# Tracing the interface of a minibinder against a DJ-1/PfpI family protein

The target, a DJ-1/PfpI family protein from Pseudomonadota: MKLSDVLADGFDAIFYPGGHGPLWDLAEDADSKSLIETFASSDRLVGAVCHAPAVFRHTEGADGKPLVSGKTVTGFINTEEEGVSLTDVVPFLVEDMLKSNGGDYKKGDDWASFVVTDGKLVTGQNPTSSEDAAKKLLALI

The starting minibinder, 85 residues long: GIRIEDFSKIPEGKKILIIEVEYDKKNDRFVLRKYVLSRKGFEVIPGSEVYSKFKVKDKKDFLKIIKFFPIPSEIKNTYYNALNQ

Modelled complex:
Amino acid sequence: MKLSDVLADGFDAIFYPGGHGPLWDLAEDADSKSLIETFASSDRLVGAVCHAPAVFRHTEGADGKPLVSGKTVTGFINTEEEGVSLTDVVPFLVEDMLKSNGGDYKKGDDWASFVVTDGKLVTGQNPTSSEDAAKKLLALI
Amino acid sequence: GIRIEDFSKIPEGKKILIIEVEYDKKNDRFVLRKYVLSRKGFEVIPGSEVYSKFKVKDKKDFLKIIKFFPIPSEIKNTYYNALNQ
């Protein structure tokens, strides 16, 4: 049994706050991937805001397809990344990654609060969305 | 970050696993930290820290990136405790 499986016991939800950090290390972290897949397969809440939806890059659903495939999702949008002049610095764009994984990607205006929920998956677009994402996750707990 | 009102709405006995990448200003490193979030607030999970090997060549790009990172952990605990009132 992996350490991530033991850690998952006793929690009702997993939540990834934003920031660019998830793009490099966390998106590729096998323990993080395993945790998300455990929470999703046990019908528990999974939330991610801003750049944190990067953690879904390699996650799979029970059918072996990307976890986000066919699900309504959001994350840091390409125009917001361009707005901070980091498009050419980041290893991938969150919006593009979610789309290429088959997500039904939705977005609001740059820097406006925007949160979507699909079953037990809660995603927020940007830092302004953090409070609303937390509220929506708590409404489902 | 999560607002204080969010903590008061957590049902008794429920726990949320928070996985956050933070900037450790004192040691100039990114660090992954795990927290238990419950009605009692944030509690760091001891010994769960993983320090990032992430490197950004251009200092101007690095400064833009840290803009989105949370406040350092010691200040963050004070901030979240104040919001958890």

The binder's first strand pairs through backbone hydrogen bonds with target residues D12, A13 and F15, while its side chains meet a largely hydrophobic surface. Its first helix rests against target H20, L86 and their neighbours, and its N-terminal loop reaches target E131, A134 and I141.

Every structure described here, and every gain, loss or tie in binding, comes from computation rather than measurement. Each variant is made from the running best, initially the starting design, and compared with it. Mutations always refer to the binder.

## The paired strand and its surroundings

The predicted affinity conferred by S52K trails that of the running best. In a binder loop, S52 hydrogen bonds to target D25. Lysine forms salt bridges with target D25 and D29, but packing is lost elsewhere, including binder L17 against target L35 and binder V21 against target P22. Exposed salt bridges compete with water and may not repay that loss, so serine stays.

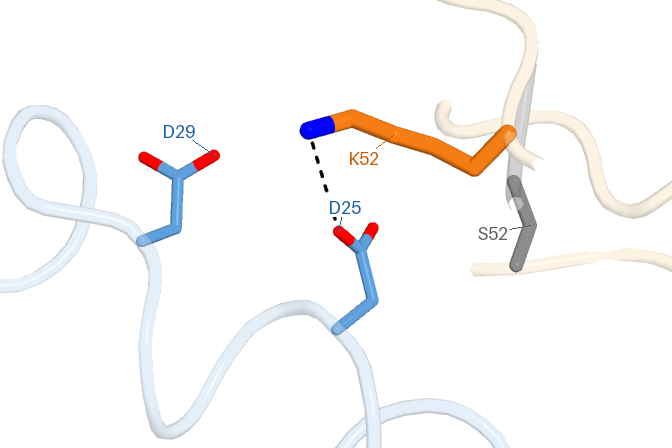
S52K beside target D25 and D29, with the old side chain in gray, the new one in orange and the target's residues in blue. Throughout, dashed lines are the polar contacts of just the one model drawn; the description keeps to bonds found in a majority of the models.

After E20D, the computed affinity for the target is about the same. This first-strand residue lies against target P17 with either side chain, which suggests that the extra reach of glutamate matters little. A tie leaves the running best unchanged.

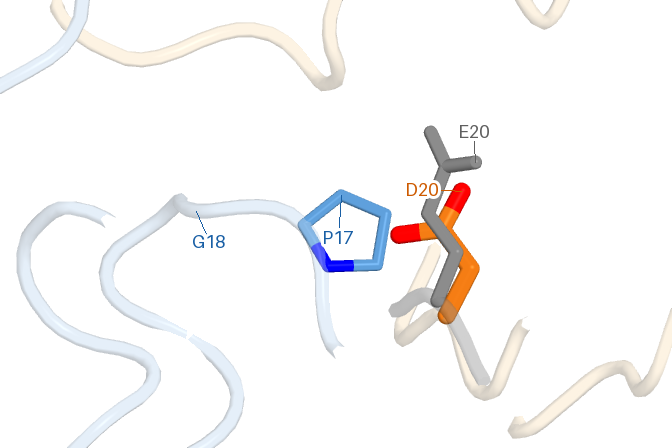
E20D near target P17 and G18.

K14V with K15L versus the running best: a large advantage to the running best in predicted binding. At the entrance to the first strand, binder K14 forms a salt bridge with target D12 and touches I141, while binder K15 rests on target F11 and hydrogen bonds through its backbone to D12. The variant cannot be placed reliably on the target. Removing positive charge beside an aspartate is a plausible cause, but the two mutations cannot be judged separately.

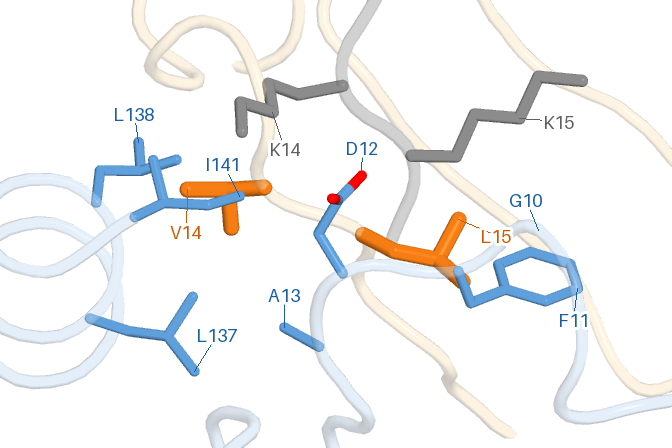
K14V and K15L, laid onto the earlier design's pose, near target F11, D12, A13 and I141.

In the calculations, I10R with I65V appears to compromise binding. Binder I10 only grazes target L138, and arginine finds no lasting partner. In the first helix, the smaller V65 still meets target H20 and L86. The N-terminal loop gains contacts around target S130, E131 and A134, but binder P11 leaves target I141 and binder K14 loses its salt bridge. That exchange may be unfavorable, whichever mutation drives it.

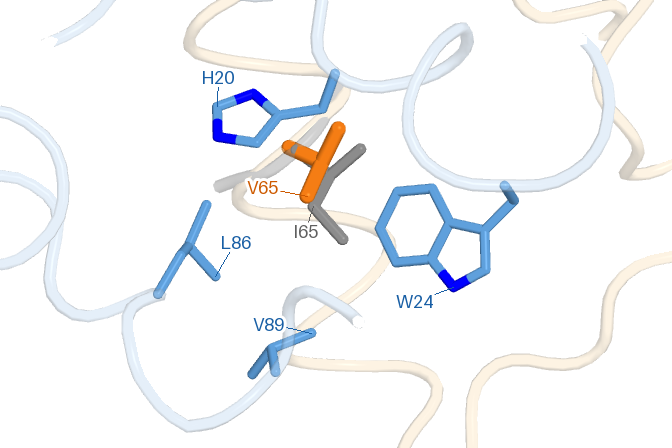
I65V among target H20, W24, L86 and V89.

The modelled affinity conferred by K15R with L17I falls far short of the running best's. Both positions keep their backbone hydrogen bonds, and R15 still touches target F11. Binder L17 sits among target L7, F11, I14, L35 and F39, whereas isoleucine misses L7 and L35. Isoleucine branches closer to the backbone and may fit this pocket less well, although a cost from K15R cannot be excluded.

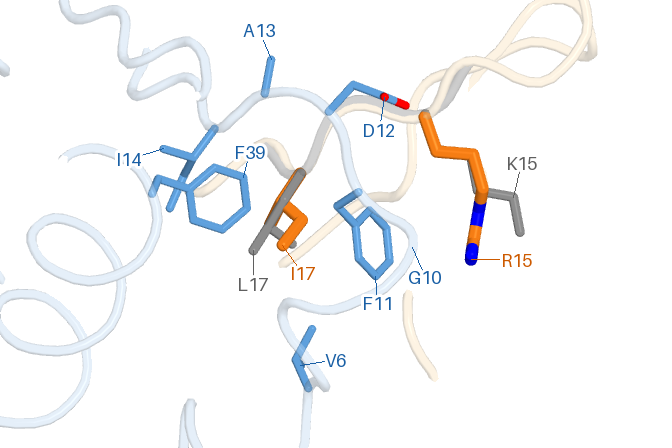
K15R and L17I with target F11, D12, I14 and F39.

## The N-terminal loop and the pocket beside the strand

After G1A, the expected affinity is essentially unchanged. The binder's first residue goes from brushing target S130 to making a backbone hydrogen bond with it. Chain ends are often mobile, which may be why the new bond brings no clear benefit.

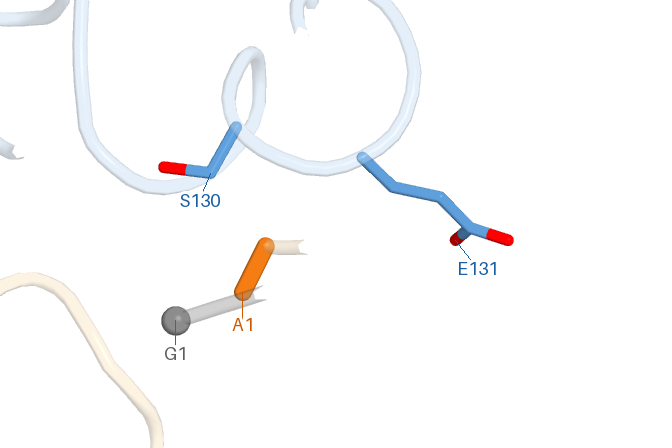
G1A beside target S130 and E131.

Comparing I10Q plus L17R with the running best, predicted binding strongly favors the running best. No dependable bound arrangement emerges, so there are no new contacts to interpret. Binder I10 has only a glancing contact with target L138 to lose, while binder L17 occupies a hydrophobic pocket. The arginine is thus the likelier cause, though this pair alone cannot show it.

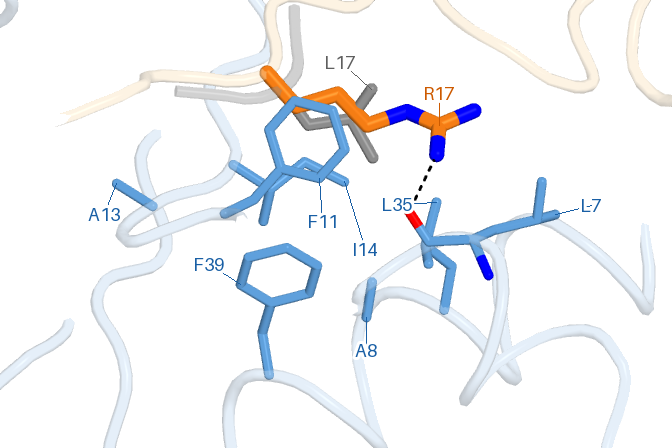
L17R, from the variant that also carries I10Q, with target L7, F11, I14, L35 and F39.

According to the models, L17R alone appears to compromise binding severely. Its backbone still pairs with target A13 and F15, and the arginine touches target F11 and hydrogen bonds to the backbone of L7. However, it gives up leucine's packing against target I14, L35 and F39. This mutation is sufficient for a large loss, probably because a charged group is poorly accommodated among nonpolar side chains.

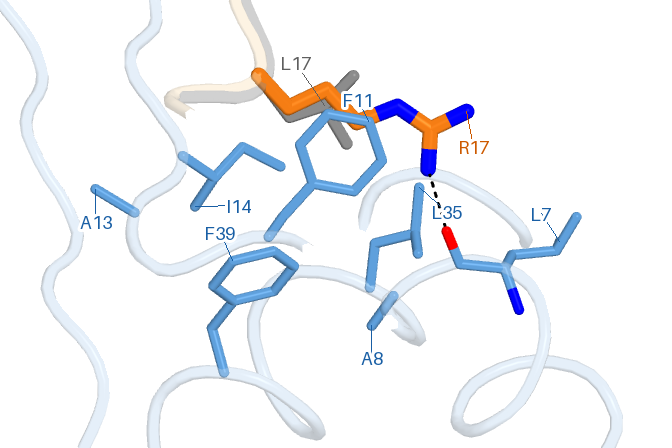
L17R alone, with target L7, F11, I14, L35 and F39.

The computed affinity with P11T lags far behind that of the running best. Binder P11 rests on target I141, and the threonine variant has no trustworthy placement. Proline restricts the backbone, so it may hold the loop in a shape that leads into the paired strand, but no new contacts are available to test that idea.

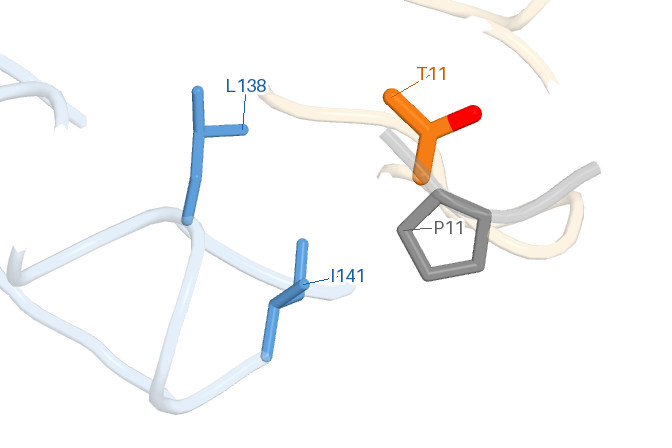
P11T near target L138 and I141.

After R3Y, the predicted affinity stays about level. Binder R3 lies against target E131, and tyrosine keeps that contact while also reaching S130. A positive charge seems unnecessary here despite the nearby glutamate. The starting design remains the running best.

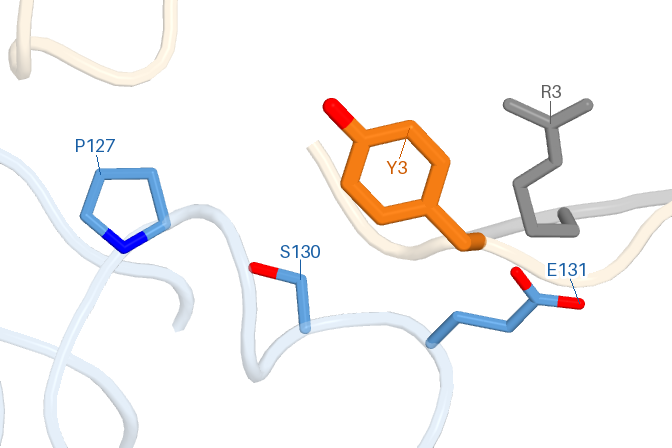
R3Y with target P127, S130 and E131.

## The binder's helices and the surface around target D25

V21T with Y79F versus the running best: a large advantage to the variant in predicted binding. In the first strand, V21 touches target G21, P22 and L26. Threonine, similar in size but bearing a hydroxyl, keeps the G21 contact and hydrogen bonds to target D25, while binder S52 loses its own bond to D25.

In the second helix, Y79 has no persistent target contact, but F79 nestles among target F15, A134, L137 and L138. Its neighbours engage too: binder I75 meets target P17, and binder T78 meets target S130 and E131. Removing tyrosine's hydroxyl plausibly lets the ring enter a nonpolar patch and bring the helix along. Neither mutation is tried alone, so the gain belongs to the pair, and both are carried forward.

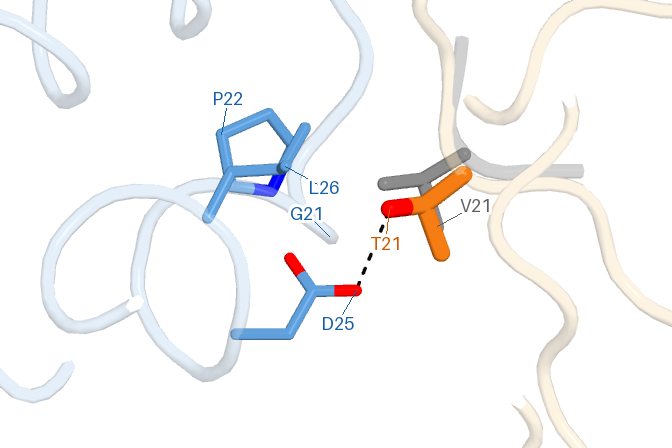
V21T with target G21, P22, D25 and L26.

In the predictions, I65L appears to be neutral against this new running best. Either isomer reaches from the first helix to target H20, W24 and L86. This surface seems indifferent to where the side chain branches, and I65 is retained.

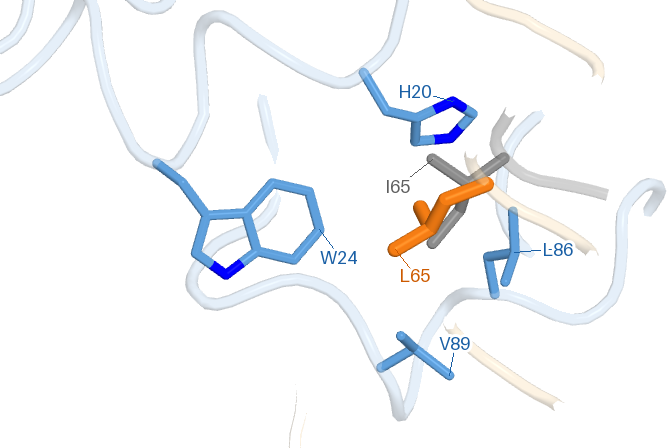
I65L among target H20, W24, L86 and V89.

The expected affinity conferred by F68M with N81K is far below that of the running best. Binder F68, in the first helix, contacts target H20, F76, V84 and P127, of which methionine keeps only V84. In the second helix, N81 hydrogen bonds to target E131, whereas lysine merely touches it, forming no salt bridge. Binder T21 also loses its bond to target D25. Lost aromatic packing and lost hydrogen bonds could both contribute.

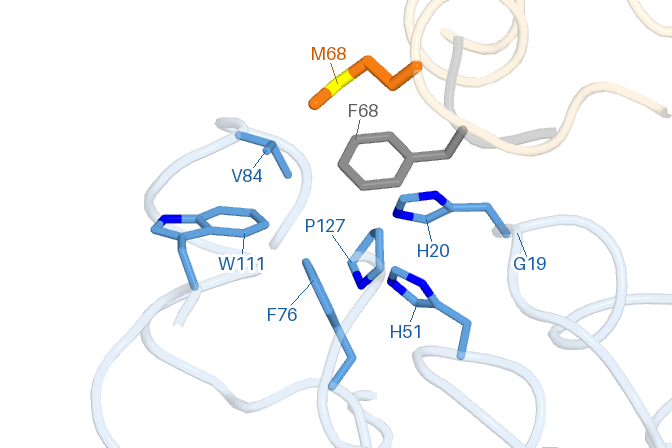
F68M, from the variant that also carries N81K, with target H20, F76, V84, W111 and P127.

After L32W, the modelled affinity is much the same. From the second strand, binder L32 touches target L26, and tryptophan extends to D25 and D29 as well. Laying a large ring against acidic residues probably adds little hydrophobic burial, and the mutation is not kept.

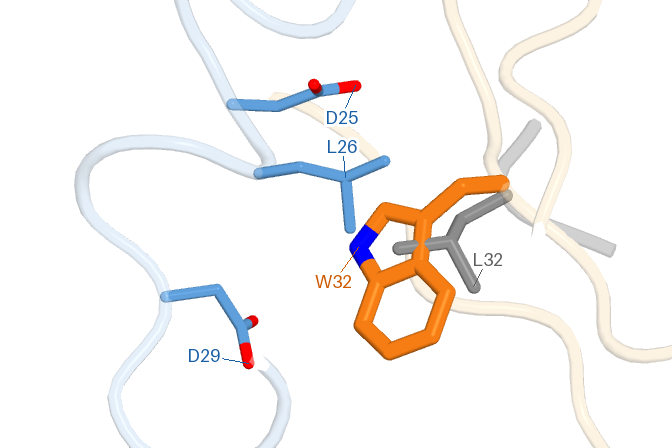
L32W beside target D25, L26 and D29.

## The loop between the helices and the side-chain pockets

Between I71T and the running best, the advantage in computed binding goes to the variant. Neither residue at this loop position makes sustained contact with the target. Elsewhere, binder S52 regains its hydrogen bond to target D25 and binder L32 now touches D25, while binder T21 and I65 each lose some packing. No direct contact explains the gain, though a polar residue might let the loop settle differently. I71T joins the running best.

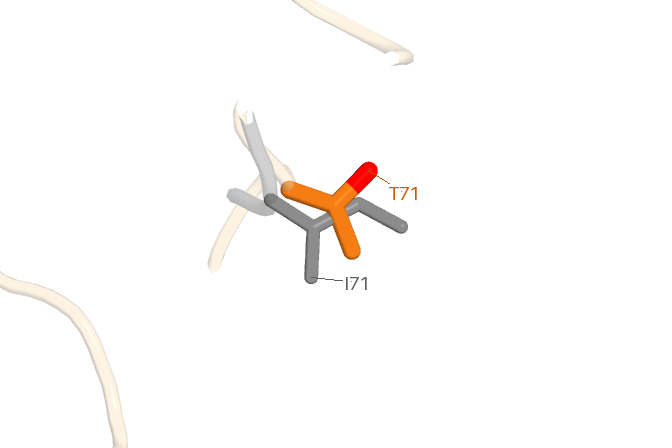
I71T, with no target residue close enough to be drawn.

By the calculations, L17M appears to leave binding about where it is. Methionine preserves leucine's contacts with target F11, I14 and L35, along with the backbone pairing. A flexible nonpolar chain seems to suit this pocket in a way that charged arginine does not. Leucine stays.

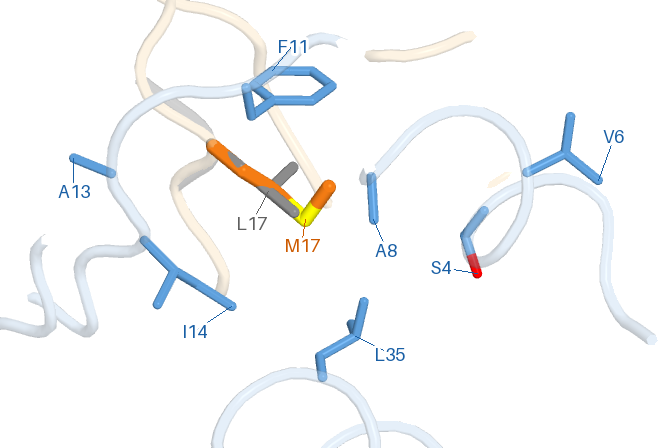
L17M with target F11, A13, I14 and L35.

The predicted affinity conferred by F68M with N81L trails that of the running best. Methionine holds on to target H20, F76 and P127 but loses H51, V84 and W111, which binder F68 also reaches in this design. Binder L81 touches target E131 without asparagine's hydrogen bond. Both variants containing F68M lose ground, consistent with a preference for the broad aromatic ring. Both also remove N81, however, so the responsibility remains unresolved.

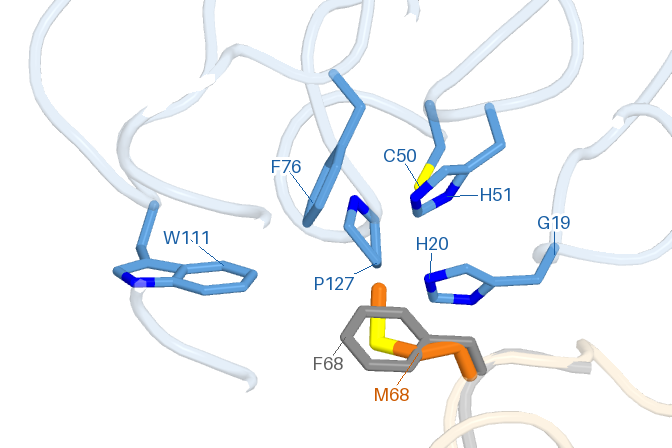
F68M, from the variant that also carries N81L, with target H20, H51, F76, W111 and P127.

## The interface as a whole

The overall best design carries V21T, I71T and Y79F, and is predicted to bind far better than the start.

Its sequence: GIRIEDFSKIPEGKKILIIETEYDKKNDRFVLRKYVLSRKGFEVIPGSEVYSKFKVKDKKDFLKIIKFFPTPSEIKNTFYNALNQ

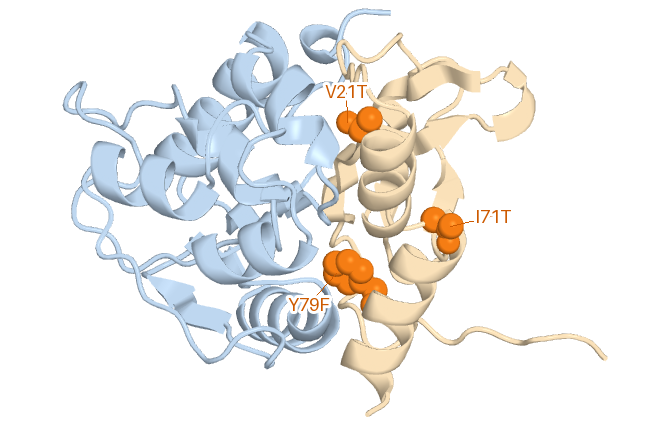
The final complex, with the target in pale blue, the binder in pale orange and the side chains that differ from the start as orange spheres.

The predictions favor a binder that pairs a strand with target D12 to F15 and surrounds it with well-fitted nonpolar side chains. Binder position 17 does best with leucine or methionine against target F11, I14 and L35. The best design also places F68 among target H20, F76 and W111, and F79 among target F15, A134, L137 and L138, although the evidence for both rings comes from paired mutations. Position 65 accepts isoleucine or leucine.

Around these anchors, the favored design uses small polar side chains for hydrogen bonds: T21 and S52 to target D25, and N81 to target E131. It keeps P11 ahead of the strand, K14 and K15 beside target D12, and threonine at loop position 71.

The predictions argue against arginine at binder position 17, threonine at 11 and lysine at 52. They also disfavor the paired changes K14V with K15L, K15R with L17I, I10R with I65V, and F68M with either replacement of N81. Extra contacts from positions 1, 3 and 32 bring no clear computed benefit, so fitting the hydrophobic pockets and preserving the strand pairing appear to matter more than enlarging the rim.